# Substitutions in a minibinder against a bacterial cyclophilin-like protein

The starting design is a helical minibinder of 72 residues that rests its second and third helices against the strands and loops of a bacterial cyclophilin-like domain-containing protein. All structures and binding effects described here are computed rather than measured.

Target sequence: MRVKKQTVAVTIAMAFALAGCTATSNPPVSATPPSPPQQTSSPAPSAPAPSASTSASVVGTVIRFTAGTDTVDVTIGEDSPATRDFLGMLPLTLTLKEFNGREKIADLPHELNYEGSPGSDPEDGDLIYYTPWHNLGFYYNASGTGHSEQTIHIGRYDATAGELARFEGQKTTVEILDGP

Starting design: SLREELIAELRPLFREAFEEAAKRKRGKVSKEDSQEIFREIAPAYEEYFSEAEIREIADEERAKLNAEAAAQ

Predicted starting complex, target first:
Amino acid sequence: MRVKKQTVAVTIAMAFALAGCTATSNPPVSATPPSPPQQTSSPAPSAPAPSASTSASVVGTVIRFTAGTDTVDVTIGEDSPATRDFLGMLPLTLTLKEFNGREKIADLPHELNYEGSPGSDPEDGDLIYYTPWHNLGFYYNASGTGHSEQTIHIGRYDATAGELARFEGQKTTVEILDGP
Amino acid sequence: SLREELIAELRPLFREAFEEAAKRKRGKVSKEDSQEIFREIAPAYEEYFSEAEIREIADEERAKLNAEAAAQ
Repeated sequence: MRVKKQTVAVTIAMAFALAGCTATSNPPVSATPPSPPQQTSSPAPSAPAPSASTSASVVGTVIRFTAGTDTVDVTIGEDSPATRDFLGMLPLTLTLKEFNGREKIADLPHELNYEGSPGSDPEDGDLIYYTPWHNLGFYYNASGTGHSEQTIHIGRYDATAGELARFEGQKTTVEILDGP
Repeated sequence: SLREELIAELRPLFREAFEEAAKRKRGKVSKEDSQEIFREIAPAYEEYFSEAEIREIADEERAKLNAEAAAQ
């Protein structure tokens, strides 16, 4: 079934956009379409991952989110600048909230030092860090999210959306249970 | 293409919402404003784009606006 542009033109009424605002004065002129980004075909997946970090890997470290009697444990799933920096921030306190019907998010007090960390395509049960907004996200409905270099995998958790919902609005402590 | 037409609709929606937020704050669009604006605009387009694609468009428009404000 094909959808025409007219059927998808949903106007966002409300304070965010008024037709009377200053229009964009100069549409950026696409004088030349950029050359399509060169798609380097990967000739083959190379050998196994190059080298682990010079210190013991943080993969498998378990951290615990606690709000009252409710807990969710996250197992760190990658050894990256982001995961190492995140562990270095602990312990901390944060609050979860629902976001967009896909994830529960919590703001971090500081941006992670994530440069060099790989992006991801979230799956249900992933904890991620979203670089533009400096938040953690517990994905429970990741279908259709897609790959992003700005969505950095942190770890895996085993909880339902209903179990995560018990953390919403609650002061939640985060601490390392056992390091590598 | 339909995809190009939808992007041409989506960019101004984000741009105008970010401009209004910047006026209220006399400056940059905050990440909290970005979260609110994303939540309001993105659901209508998730049938046609991945969430990651919509986020990228929003971040591009936010970054352009913040860069223009800084270049005074």

On binder helix 2, Lys31, Ser34, Gln35 and Phe38 gather around target Trp133, while Glu46 reaches target Asn100 and Arg102. On helix 3, Glu51 and Ala52 form backbone hydrogen bonds with the loop around target Thr145, and Arg55 pairs with target Glu103.

Each candidate is made from, and compared with, the best design so far, called the template. Residues belong to the binder unless identified as the target's.

## Glutamate 46 to serine and arginine 55 to phenylalanine

The predicted effect on affinity is strongly detrimental, and no reliable pose emerges. Neither new side chain can maintain the salt bridges of Glu46 to target Arg102 and Arg55 to target Glu103, which probably explains the loss.

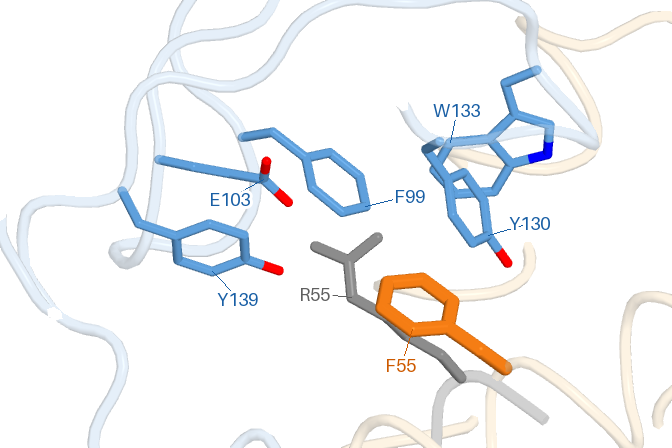
Arginine 55 to phenylalanine, with the old side chain gray, the new one orange, and target residues including Glu103, Tyr130 and Trp133 blue. In every panel, a dashed line is a polar contact in that particular model; the description keeps to bonds found in a majority of the models.

## Glutamate 9 to leucine and isoleucine 41 to methionine

For this variant, the predicted affinity holds steady, and the template is kept. Ile41 only grazes target Ile12, and neither replacement makes a lasting contact. In the shifted pose, a new salt bridge from Lys31 to target Asp107 may offset hydrogen bonds lost by Glu46 and Glu51.

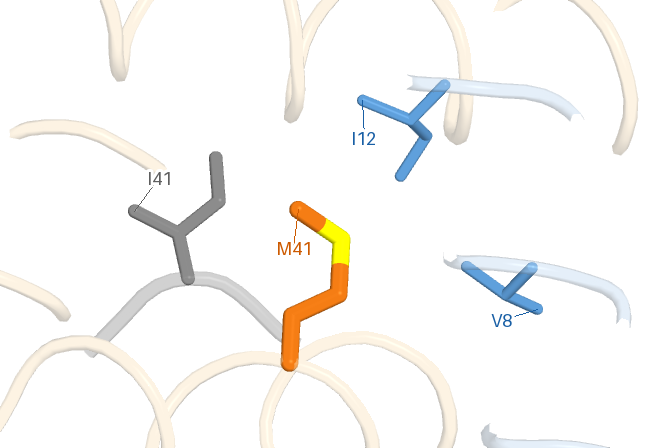
Isoleucine 41 to methionine, with target Val8 and Ile12.

## Glutamate 46 to glutamine and arginine 55 to lysine

Checked in silico, this pair looks neutral and is not adopted. Like arginine, Lys55 pairs with target Glu103 and lies against target Tyr130 and Trp133. Gln46 keeps the hydrogen bond to target Asn100 but loses the salt bridge, suggesting that its charge is dispensable.

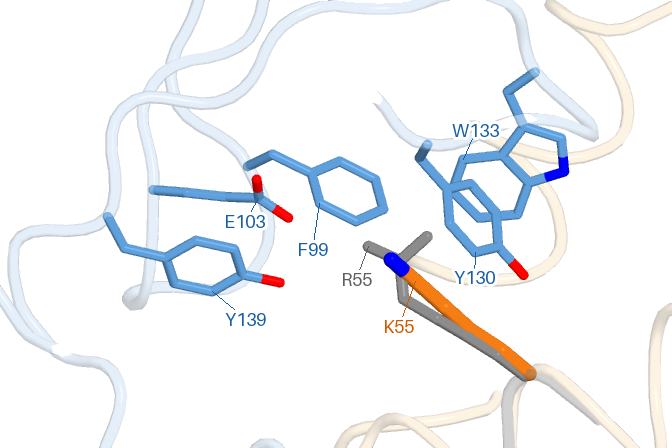
Arginine 55 to lysine near target Glu103 and Trp133, with the old binder superimposed on the new pose.

## Alanine 17 to glutamate and lysine 31 to tyrosine

These substitutions are predicted to weaken the interaction greatly, leaving the binder's placement uncertain. Ala17 has no stable contact, whereas Lys31 lies against target Trp133, so the aromatic ring at position 31 is the likelier cause.

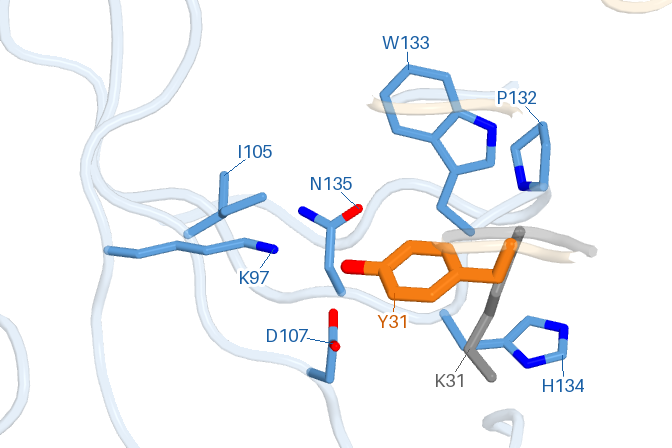
Lysine 31 to tyrosine, superimposed on the earlier pose near target Asp107 and Trp133.

## Arginine 15 to alanine and glutamine 35 to histidine

The expected effect on affinity is detrimental. Position 15 stays out of contact. His35 preserves glutamine's hydrogen bond to target Lys97 and adds packing against target Ile105, so the contacts do not explain the decline.

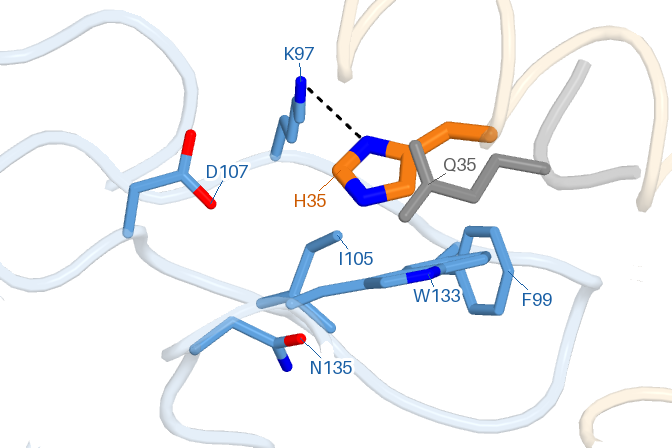
Glutamine 35 to histidine, with target Lys97, Phe99, Ile105 and Trp133.

## Serine 34 to leucine and tyrosine 45 to methionine

For this candidate, the modelled affinity improves, and it becomes the template. Leu34 touches target Trp133 as serine did, and neither residue at position 45 engages the target steadily. The benefit may be indirect: the pose shifts, giving Lys31 a salt bridge to target Asp107 and a hydrogen bond to the backbone of target Trp133.

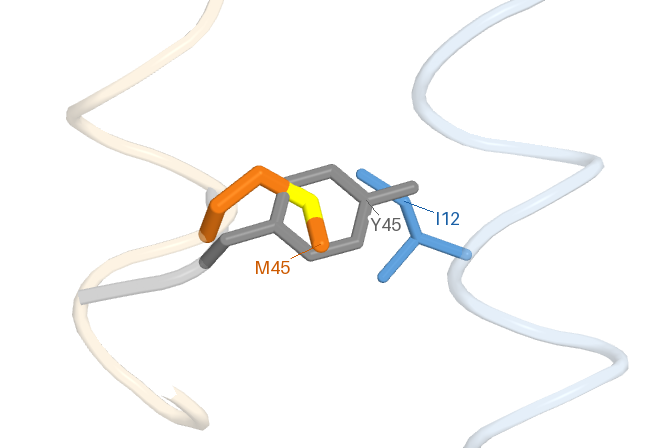
Tyrosine 45 to methionine, with target Ile12 and the old binder superimposed on the new pose.

## Leucine 2 to methionine, leucine 13 to isoleucine and glutamine 35 to isoleucine

In silico, this looks like a major downgrade. Ile35 still contacts target Phe99 and Trp133 but cannot hydrogen-bond to target Lys97. That loss may outweigh the packing gained by Met2 against target Ala19 and by Ile13 against target Val8 and Thr11.

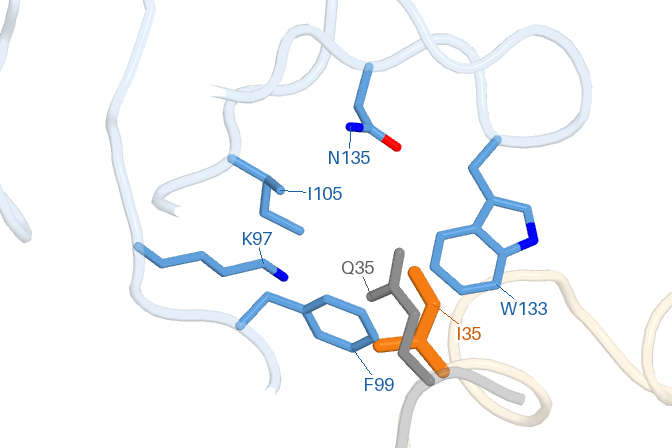
Glutamine 35 to isoleucine, with target Lys97, Phe99 and Trp133.

## Glutamate 9 to histidine, lysine 31 to phenylalanine and glutamine 35 to isoleucine

This combination sharply weakens the predicted interaction and yields no trustworthy pose. Glu9 has no regular partner, but hydrophobic residues at positions 31 and 35 cannot reproduce the polar links to target Asp107 and Lys97, a plausible cause.

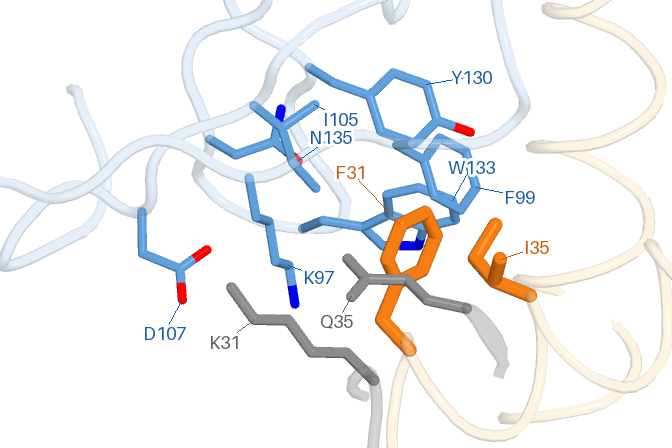
Lysine 31 to phenylalanine and glutamine 35 to isoleucine, superimposed on the earlier pose near target Lys97, Asp107 and Trp133.

## Glutamate 20 to asparagine, glutamine 35 to lysine and glutamate 51 to histidine

The computed effect on affinity is severely detrimental, and the binder cannot be placed reliably. In the template, Glu20 touches target Lys4, and Glu51 bonds with target Asn100 and Arg102. Removing the charge at position 51 could contribute, as could repulsion between Lys35 and target Lys97.

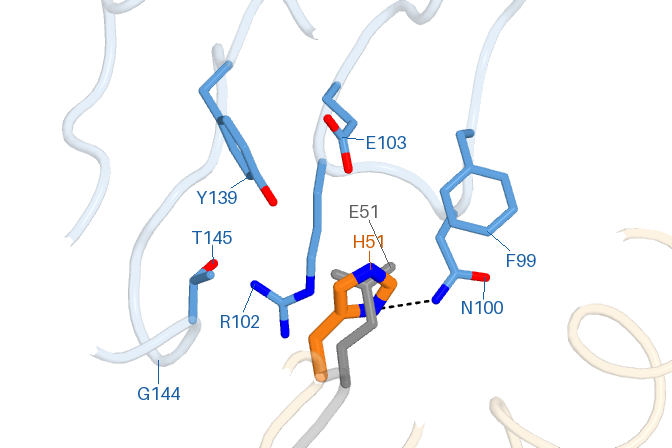
Glutamate 51 to histidine, with target Asn100, Arg102 and Thr145.

## Alanine 17 to tryptophan and alanine 44 to tryptophan

For this variant, the predicted affinity declines steeply. Trp17 finds no steady partner, and position 44 exchanges a glancing contact with target Ile12 for one with target Ala9. The added bulk may drive the accompanying shift, in which Glu51 loses its backbone hydrogen bond to target Gly144.

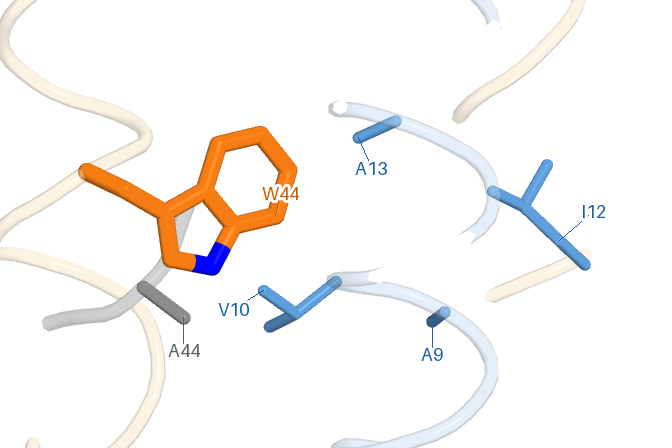
Alanine 44 to tryptophan, with target Ala9 and Ile12.

## Leucine 34 to alanine and alanine 52 to arginine

Assessed computationally, this looks like a much poorer binder. Ala34 still touches target Trp133, and Arg52 newly reaches target His147 and Ser148. Accommodating arginine may be costly, since Glu51 loses its backbone hydrogen bond to target Thr145, although the smaller residue at position 34 could also matter.

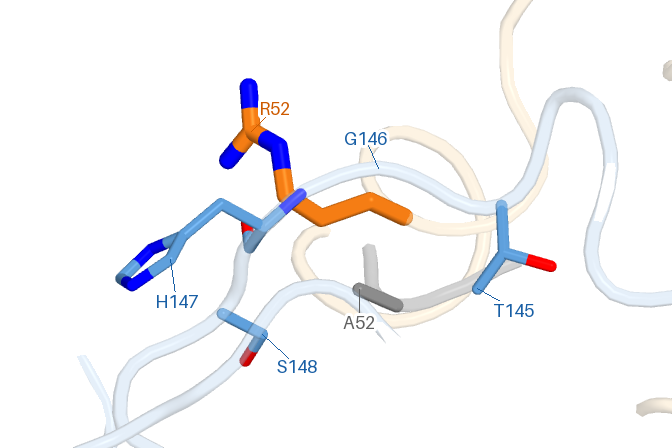
Alanine 52 to arginine, with target Thr145 through Ser148.

## Glutamate 9 to aspartate and lysine 31 to arginine

The main point about this pair is that it weakens the modelled interaction. Position 9 remains uninvolved. Arg31 gains a hydrogen bond to target His134 but lacks lysine's salt bridge to target Asp107, and its larger head group may fit less well.

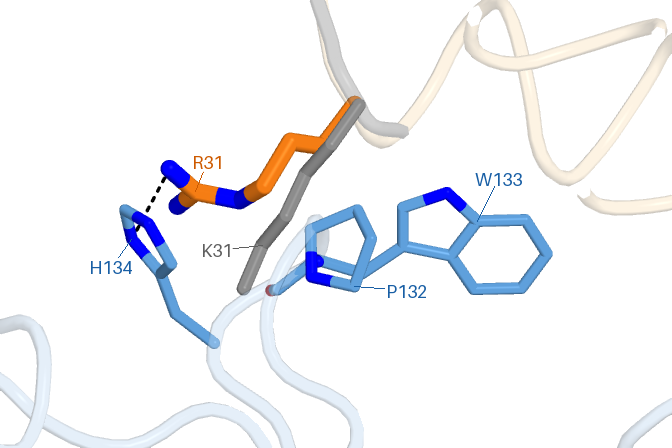
Lysine 31 to arginine near target Trp133 and His134, with the old binder superimposed on the new pose.

## Leucine 2 to isoleucine and alanine 52 to tyrosine

The predicted effect on affinity is detrimental. Position 2 makes no stable contact. Tyr52 keeps alanine's backbone bond to target Thr145 and adds broad packing and hydrogen bonds to target Tyr139 and Thr151, gains that leave the decline unexplained.

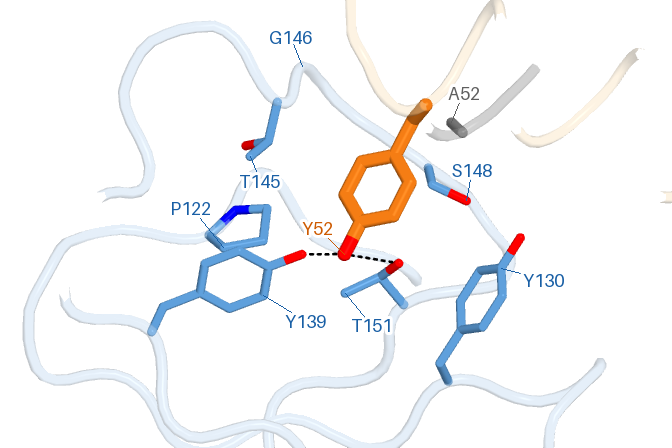
Alanine 52 to tyrosine, with target Tyr139, Thr145 and Thr151.

## Leucine 34 to serine and arginine 39 to leucine

For this candidate, the computed affinity improves, and both substitutions enter the template. The restored Ser34 still meets target Trp133. Whereas Arg39 only brushes target Asn100, Leu39 settles against both that residue and target Phe99. Covering the aromatic ring with a hydrophobic side chain plausibly helps, though neither substitution is tested alone.

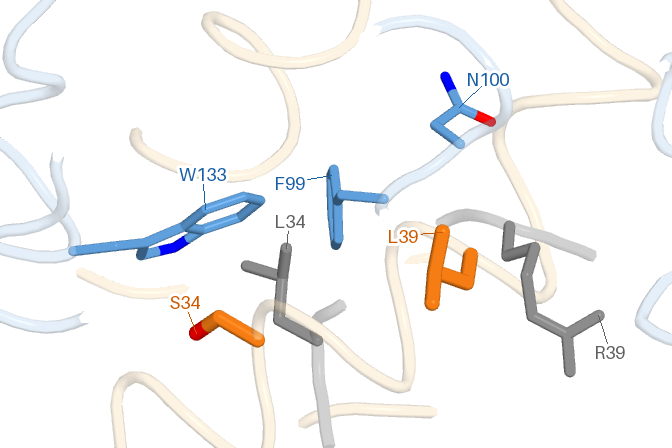
Arginine 39 to leucine and leucine 34 to serine, with target Phe99, Asn100 and Trp133.

## Lysine 31 to leucine and glutamate 51 to lysine

Checked in silico, this looks like a severe downgrade, without a dependable pose. Leucine cannot keep the salt bridge to target Asp107, and Lys51 would bring positive charge near target Arg102. Either could disrupt the interface.

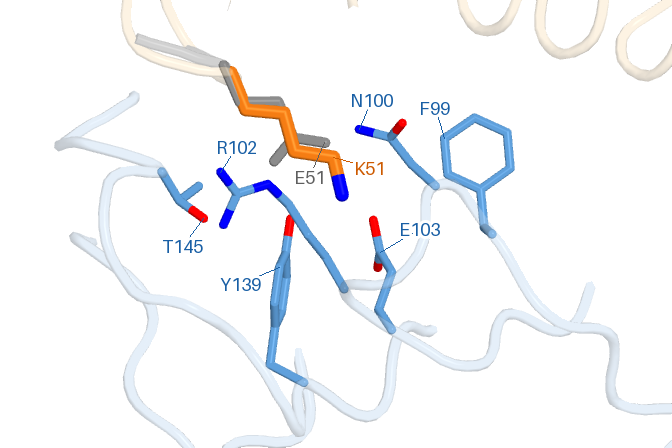
Glutamate 51 to lysine, superimposed on the earlier pose near target Asn100, Arg102 and Glu103.

## Lysine 31 to asparagine, aspartate 59 to valine and leucine 65 to valine

Together, these substitutions strengthen the predicted interaction and are carried forward. Asn31 trades the salt bridge for hydrogen bonds to target His134 and the backbone of target Trp133, while Gln35 takes up target Asp107. Val59 gives up a hydrogen bond to target Gln150 but stays against target Pro132, whose nonpolar ring may suit it. Position 65 has no lasting contact, and the individual contributions are unresolved.

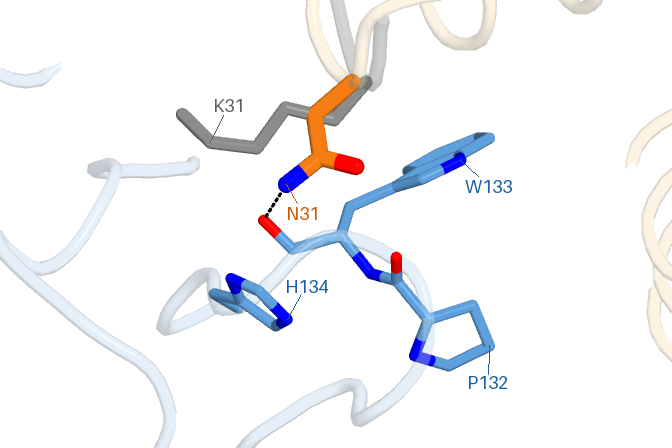
Lysine 31 to asparagine near target Trp133 and His134, with the old binder superimposed on the new pose.

## Glutamate 16 to tyrosine and leucine 39 to phenylalanine

The expected effect on affinity is strongly detrimental. Position 16 has no steady partner before or after. Phe39 retains contact with target Asn100 but loses target Phe99, suggesting that the rigid ring cannot fit where leucine does.

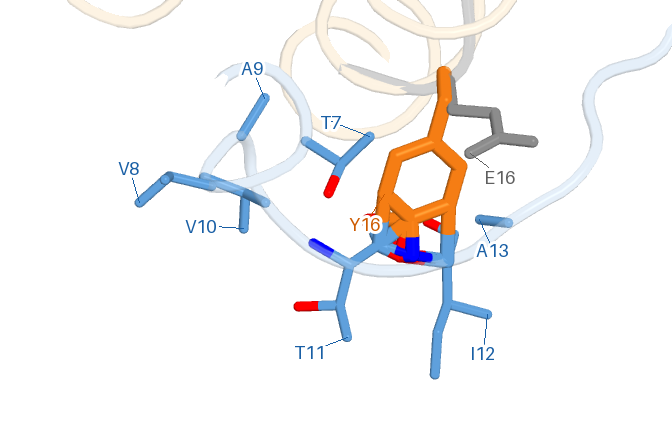
Glutamate 16 to tyrosine, with target Thr7 through Ala13.

## Glutamate 47 to aspartate, tyrosine 48 to proline and arginine 55 to aspartate

For this variant, the modelled affinity falls sharply. Asp55 hydrogen-bonds to target Tyr130 but loses the salt bridge to target Glu103 and the packing against target Trp133. Charge reversal is a likely cause. Positions 47 and 48 make no persistent contact, although proline may also distort helix 2.

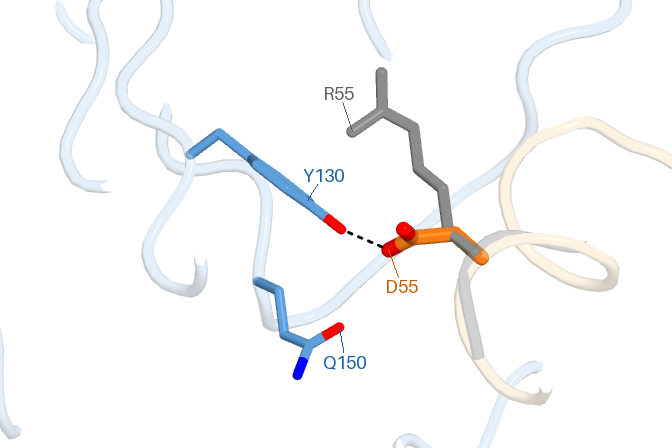
Arginine 55 to aspartate near target Tyr130 and Gln150, with the old binder superimposed on the new pose.

## The combined substitutions

The best design overall carries lysine 31 to asparagine, arginine 39 to leucine, tyrosine 45 to methionine, aspartate 59 to valine and leucine 65 to valine. Its interface is modelled with confidence, and its predicted binding is far better than that of the starting design.

Final design: SLREELIAELRPLFREAFEEAAKRKRGKVSNEDSQEIFLEIAPAMEEYFSEAEIREIAVEERAKVNAEAAAQ

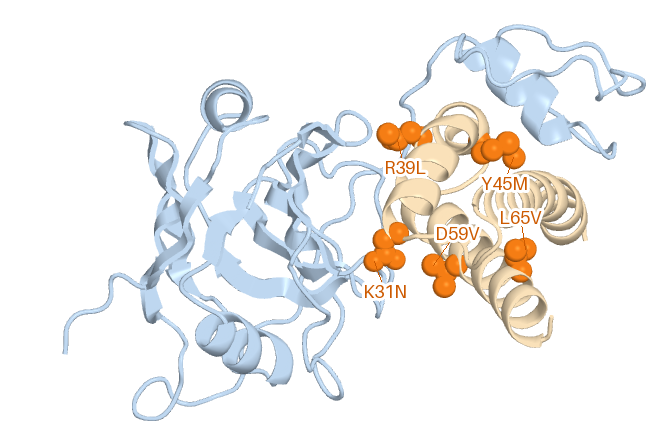
The final complex, with the target pale blue, the binder pale orange and side chains that differ from the start as orange spheres.

The predictions favor a binder that covers target Phe99 and Trp133 while satisfying the polar groups around them, although every preference is inferred from grouped substitutions. On helix 2, they favor Phe38 and Leu39 for packing, a compact polar asparagine at position 31, and Gln35 to link target Lys97 and Asp107. Position 34 accepts serine or leucine, and position 46 appears to accept glutamate or glutamine for bonding to target Asn100.

On helix 3, the predictions favor Glu51 and a small Ala52 against the target Thr145 loop, arginine or lysine at position 55 opposite target Glu103, and valine at position 59 beside target Pro132. They disfavor hydrophobic residues or arginine at position 31, phenylalanine at 39, bulk at 52, replacement of Gln35 or Glu51, and loss of the positive charge at 55.